# Mutating a minibinder against a Caudoviricetes tail assembly chaperone

The target was a tail assembly chaperone from Caudoviricetes.

Target sequence: MSTTVREVGTITVETKIEIEVVKLNPDRLELRAGDQVIAAASLDDWSGKRVVDINLVSNFTNAFYVPDENEAIDALEDIGQLYLALKKGDL

Starting binder: SGLEELIELAAKIFRIFRKHGVEIDFRLVQLAGVRDEDRLREYVYTKYRDKLSEEELEEILDLAIEIVEGSEKPWQFFIAFSMIYAKMKEEEEQ

The two are predicted to dock like this:
């Protein structure tokens, strides 16, 4: 069960792929490109903060804390923007 | 618009490292976030002095500081540098 909280953009290949931040439950957000999860934010019970994990490539562990859900949504949106730039070949 | 500028700054750093086949260390990103220029400079020179020119080292330092100072949210420099690292790894494995 998920709810989209922010539209980020689209990539057009042979079939358009929606890139969006979705809320799966109160504790988890995912940044998705179609069905692929490219980043996620999860509630860290220990700190009460949200852990944002980027899952773009292997061998890169990048996780950082944000204080709440709204900041997590904003961080995932920024990751989505960078993902779009990468797929367009702008980097 | 501000995020696009950070992406362009990160791309400049990527091109310097790519020119020499040198990998960026994520520790560099963490040190930039502490906003301690002296520690960042010491680390960059220690790590890359024998791989990059002094002019390139200074350019990387200037760009890294500009990314941190231009980041409205604390995570934006992590994201910018994460994309540089991901791009480098993809190209190496292709």
């Amino acid at each position: 069960m998920s709810t989209t909280v922010r539209e980020v953009g689209t990539i057009t290949v042979e079939t358009k792929i929606e890139i969006e931040v979705v809320k799966l439950n109160p504790d988890r957000l995912e940044l998705r490109a179609g069905d692929q999860v490219i980043a996620a934010a999860s509630l860290d019970d220990w700190s009460g903060k949200r852990v944002v994990d980027i899952n773009l490539v292997s061998n890169f562990t990048n996780a950082f804390y944000v204080p709440d859900e709204n900041e997590a949504i904003d961080a995932l949106e920024d990751i989505g923007q960078l993902y779009l730039a990468l797929k367009k070949g702008d980097l | 618009s501000g995020l696009e500028e950070l992406i362009e700054l990160a791309a400049k750093i990527f091109r310097i490292f790519r020119k020499h086949g040198v990998e960026i260390d994520f520790r560099l990103v963490q040190l930039a976030g502490v906003r301690d220029e002296d520690r960042l400079r010491e680390y960059v020179y220690t790590k890359y002095r024998d791989k990059l020119s002094e002019e390139e080292l200074e350019e990387i330092l200037d760009l890294a500081i500009e990314i941190v100072e231009g980041s409205e949210k604390p995570w934006q420099f992590f994201i910018a540098f994460s994309m540089i690292y991901a791009k480098m790894k993809e190209e190496e494995e292709q």

Every structure and outcome here came from computation, and none was measured at the bench.

## The binder's first helix

Round 1 tried E8R on the starting design, the initial template. The binder's E8 had no consistent contact with the target. Predicted binding stayed about the same, so the template did too. R8 also found no partner, which probably explains why reversing the charge mattered little.

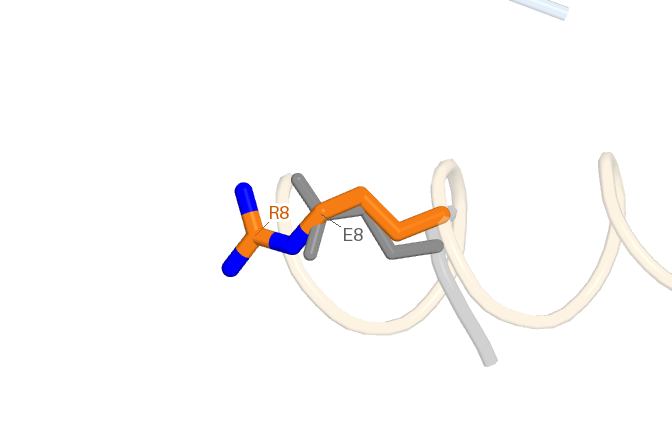
E8R, with no target residue near enough to draw; close-ups show old side chains in gray, new ones in orange and target residues in blue. Throughout, dashed lines are the polar contacts of just the one model drawn; the text goes by what most predictions agree on, which may be fewer bonds.

Round 2 made I7L, where isoleucine lay against the target's L82 and L91. The mutation was predicted to strengthen binding and joined the template. L7 met the target's L82 and L86, and the binder's L3, E4 and M83 gained contacts too. Leucine branches farther from the backbone, which may suit this hydrophobic patch better.

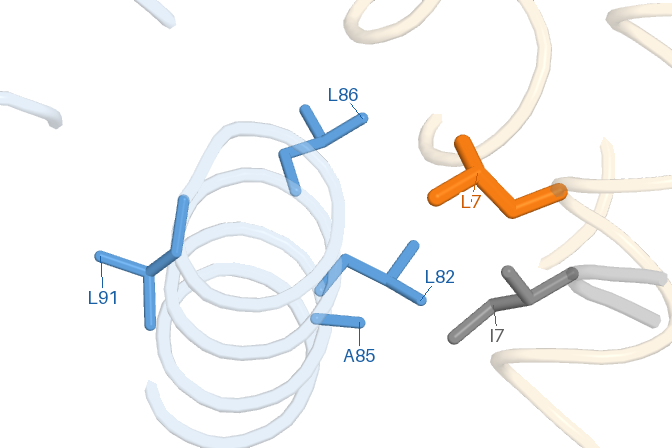
I7L with target L82, A85, L86 and L91.

## The fifth helix and its neighbors

Round 3 combined W75K/Y85W in the binder's fifth helix. W75 touched the target's F64, V66, E71, D74 and A75 and hydrogen-bonded to D78, while Y85 rested on F60. Predicted binding weakened sharply, and the pair was dropped. The binder could no longer be placed reliably. Losing the broad tryptophan ring is a plausible cause, though Y85W may have contributed.

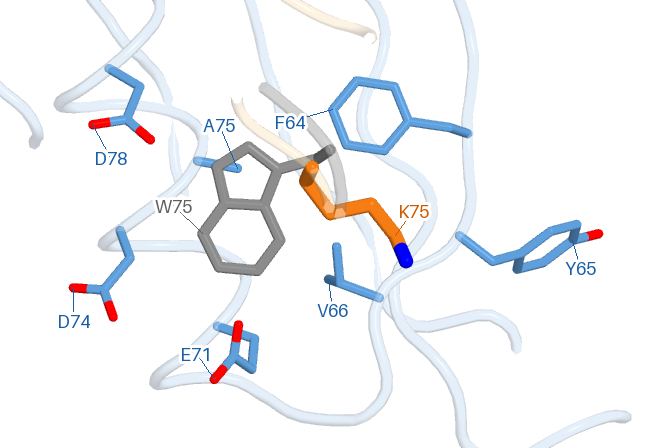
W75K with target F64, V66, E71, D74, A75 and D78.

Round 4 brought F26E/K87H. In the second helix, F26 only grazed the target's N62; in the fifth, K87 leaned on target L86. Together they were predicted to strengthen binding, and both were kept. E26 lay against the target's F60, and H87 stayed on L86. Glutamate may suit the partly polar loop around F60, but neither mutation was tested alone.

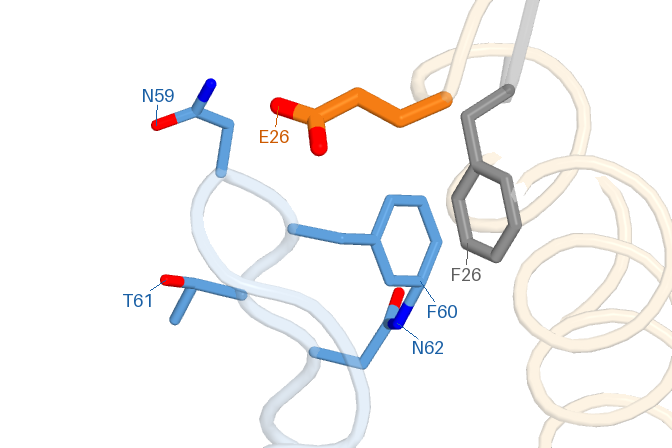
F26E with target N59, F60, T61 and N62.

Round 5 paired E8Q/S82A. E8 now brushed the target's D90 and L91, and S82 hydrogen-bonded to target N62. Binding was predicted to strengthen, making this the new template. Q8 settled against the target's L91, while A82 lightly touched I54 and F60. The serine's hydrogen bond was gone, as was a salt bridge from binder K73 to target E71. Removing a negative charge near D90, or placing helix-friendly alanine beside hydrophobic residues, could have outweighed those losses.

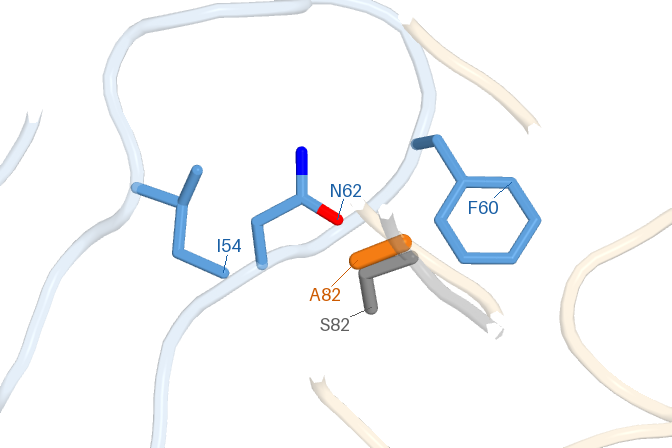
S82A with target I54, F60 and N62.

Round 6 tested L3M/A82N. L3, in the first helix, contacted the target's D78 and Q81, and A82 sat just within reach of I54 and F60. The pair was predicted to weaken binding greatly and was discarded. M3 met the target's D78 and L82, N82 met F60, and binder I79 lost target D78. A larger polar residue at 82 may have crowded the interface, although methionine could share the blame.

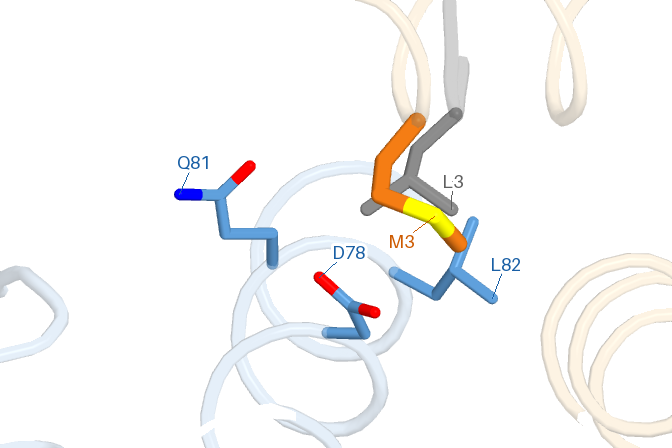
L3M with target D78, Q81 and L82.

## Near the target's C-terminus and F60 loop

Round 7 introduced Q8R/L61A. Q8 rested on the target's L91; L61, in the fourth helix, had no lasting target contact. The prediction showed little change in binding, and the template stood. R8 hydrogen-bonded to the backbone of target D90, while A61 stayed out of the interface. Trading one peripheral contact for another may have gained little.

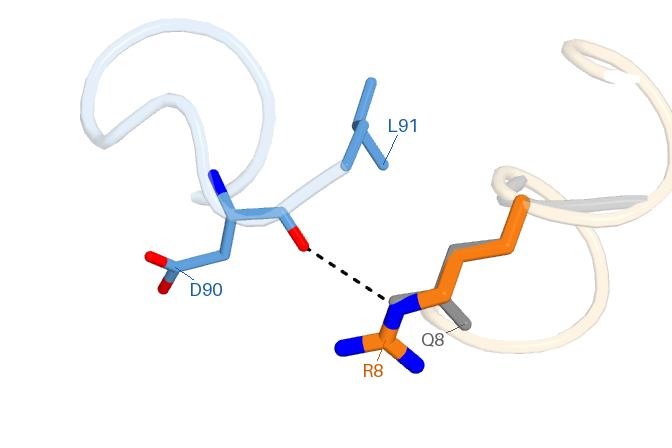
Q8R with target D90 and L91.

In round 8, Y85K replaced a tyrosine that covered the target's V57 and F60. It was predicted to weaken binding and was not kept. K85 still reached F60 but lost V57, suggesting that a flexible, charged chain covers this hydrophobic surface less well than a ring.

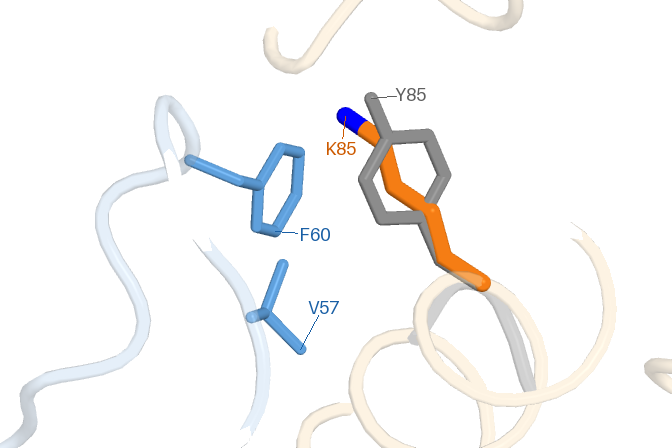
Y85K with target V57 and F60.

## Along the fifth helix

Round 9 tried W75Y, at the tryptophan that spanned the target's F64, V66, E71, D74 and A75 and hydrogen-bonded to D78. Weaker binding was predicted, so W75 stayed. Tyrosine held on to F64, V66 and A75 but lost the acidic partners. Tryptophan's larger ring and its NH donor seem to serve both the greasy and polar sides of this site.

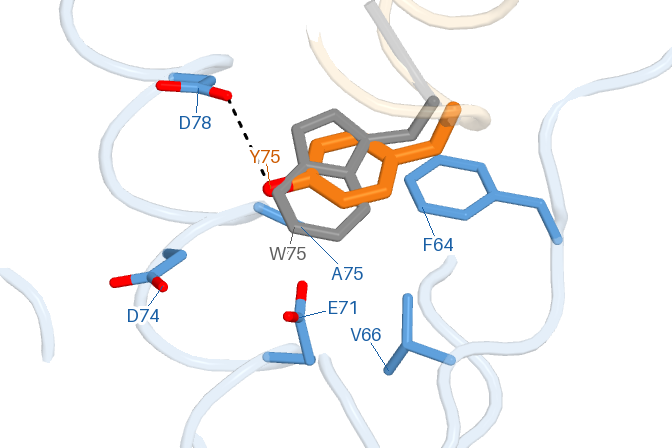
W75Y with target F64, V66, E71, D74, A75 and D78.

Round 10 made W75N/Y85L, changing both that tryptophan by the target's F64 and D78 and the tyrosine over its V57 and F60. The pair was predicted to weaken binding severely and was rejected. No dependable bound arrangement emerged. Removing both rings probably cost too much buried surface, consistent with rounds 8 and 9.

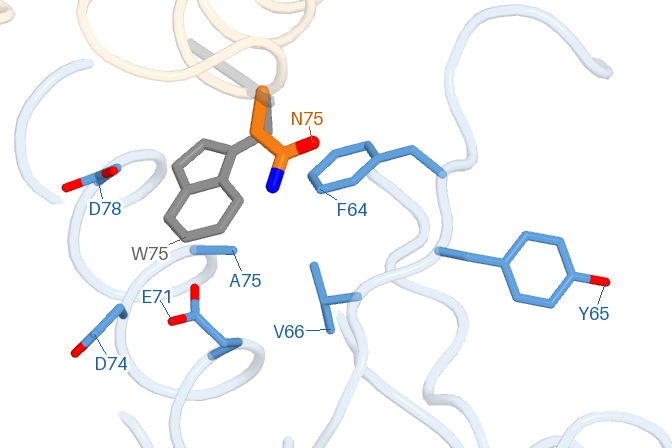
W75N with target F64, V66, E71, D74, A75 and D78.

Round 11 combined F78S/M83I. The binder's F78 lay along target residues T61 through F64, and M83 reached the target's L56, I79, L82, Y83 and L86. Predicted binding fell steeply, leaving the template unchanged. S78 lost touch with the target, and I83 retained only L82 and L86. Both shorter side chains likely left hydrophobic surface uncovered, in unknown shares.

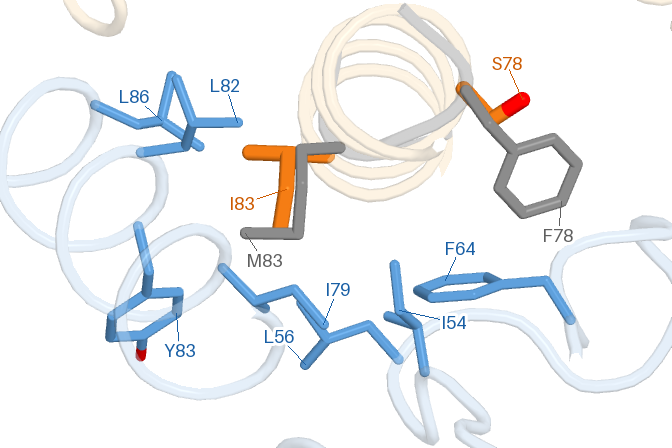
F78S/M83I with target I54, L56, F64, I79, L82, Y83 and L86.

## The first and second helices

Round 12 tested E4M/L7V. E4 touched the target's A85 and sat near the similarly charged D90; L7 contacted target L82, L86 and L91. Much weaker binding was predicted, and neither was adopted. M4 and V7 each met L82 and L91, and binder Q76 lost its hydrogen bond to target D78. Like the original isoleucine, valine missed L86, hinting that leucine's reach matters, though E4M may also have hurt.

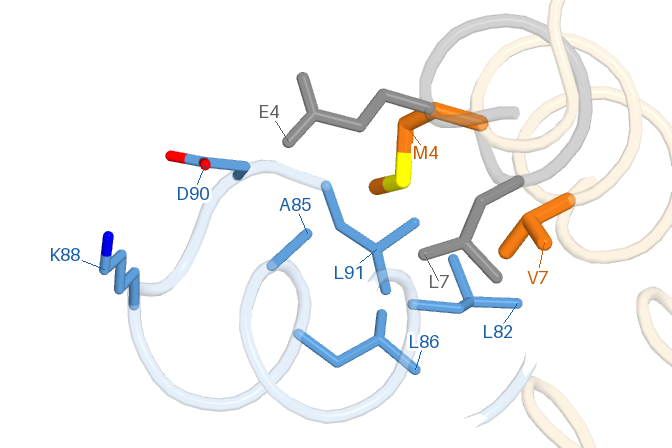
E4M/L7V with target L82, A85, L86, K88, D90 and L91.

Round 13 paired E26L/A82Q. In this template, E26 touched the target's F60 and hydrogen-bonded to the side chain and backbone of T61; A82 skimmed target I54 and F60. The pair was predicted to weaken binding considerably and was set aside. L26 drifted out of contact, while Q82 met the target's I54 and N62 and hydrogen-bonded to the N62 backbone. Lost bonds to T61, crowding at 82, or both could be responsible.

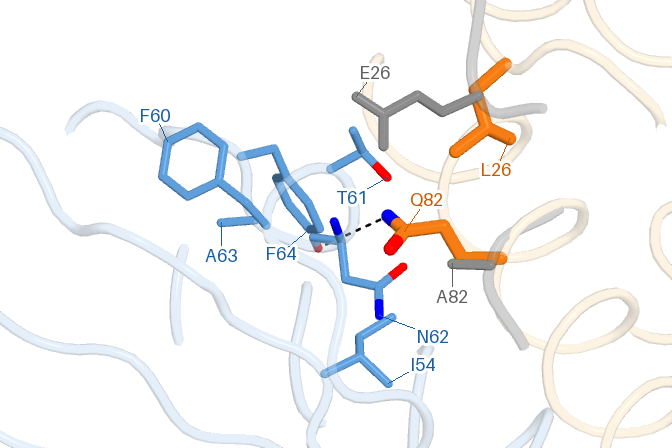
E26L/A82Q with target I54, F60, T61, N62, A63 and F64.

## Around the target's helical face

Round 14 made K73H in a binder loop, where lysine only brushed the target's D74. Binding was predicted to weaken, so lysine remained. H73 grazed target D78 instead. Such faint contacts explain little, but a positive charge may help near this acidic stretch.

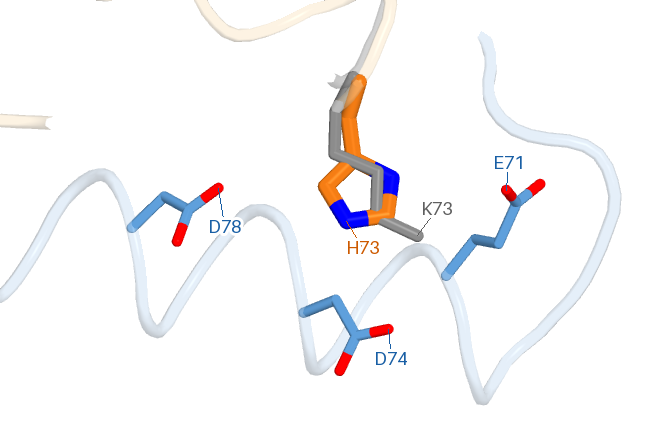
K73H with target E71, D74 and D78.

Round 15 tried E4I, replacing the glutamate beside the target's A85 and D90. Predicted binding hardly moved, and E4 stayed. I4 kept the A85 contact and removed the charge pairing with D90, so that repulsion was probably minor.

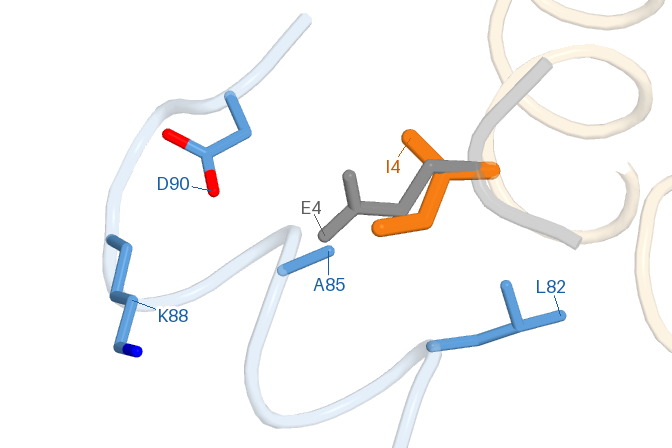
E4I with target L82, A85, K88 and D90.

Round 16 combined F78V/A80I. F78 ran along the target's T61 through F64, and A80 just reached target L82. The pair left predicted binding about level and was not carried forward. V78 retained only F64, I80 still scarcely met L82, and binder W75 shifted its hydrogen bond from target D78 to E71. In this pairing the ring at 78 seemed dispensable, perhaps because valine kept a hydrophobic contact with F64.

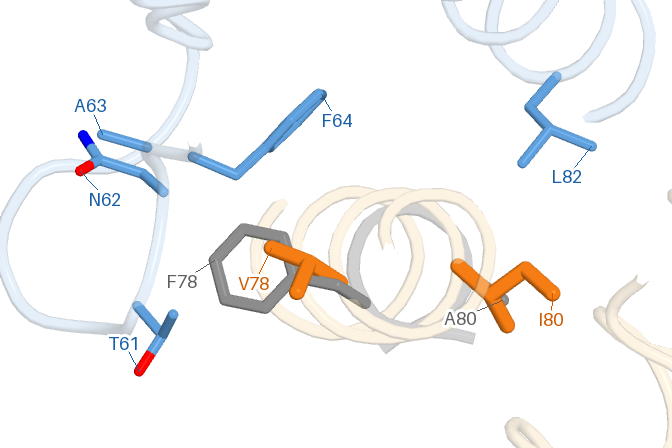
F78V/A80I with target T61, N62, A63, F64 and L82.

## What this target wants

The best design was the template from round 5, carrying I7L/E8Q/F26E/S82A/K87H. It was predicted to bind far more strongly than the start, with a confidently modelled interface.

Final binder: SGLEELLQLAAKIFRIFRKHGVEIDERLVQLAGVRDEDRLREYVYTKYRDKLSEEELEEILDLAIEIVEGSEKPWQFFIAFAMIYAHMKEEEEQ

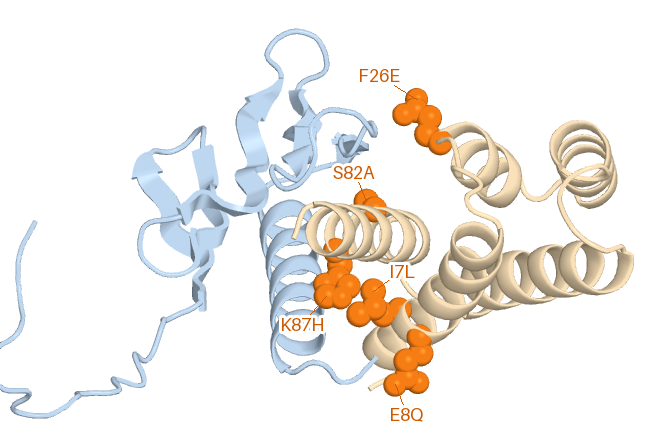
The final complex, with the target pale blue, the binder pale orange and the mutated side chains as orange spheres.

The predictions favor a hydrophobic core with polar contacts at its edges. The clearest preferences on the binder were tryptophan at 75, bridging the target's F64 and V66 to its acidic helix; tyrosine over lysine at 85, covering target V57 and F60; leucine at 7, among target L82, L86 and L91; and lysine over histidine at 73.

Paired mutations more tentatively favor a long hydrophobic side chain at binder position 83, a hydrophobic one at 78, a small one at 82, and glutamate at 26 to hydrogen-bond with target T61. Binder I79 also sat in the core but was never varied. Position 8 tolerated arginine, and position 4 isoleucine.

The predictions argue against replacing W75, shortening the side chains that reach target L86, or putting larger polar residues at binder position 82, even when they add a hydrogen bond.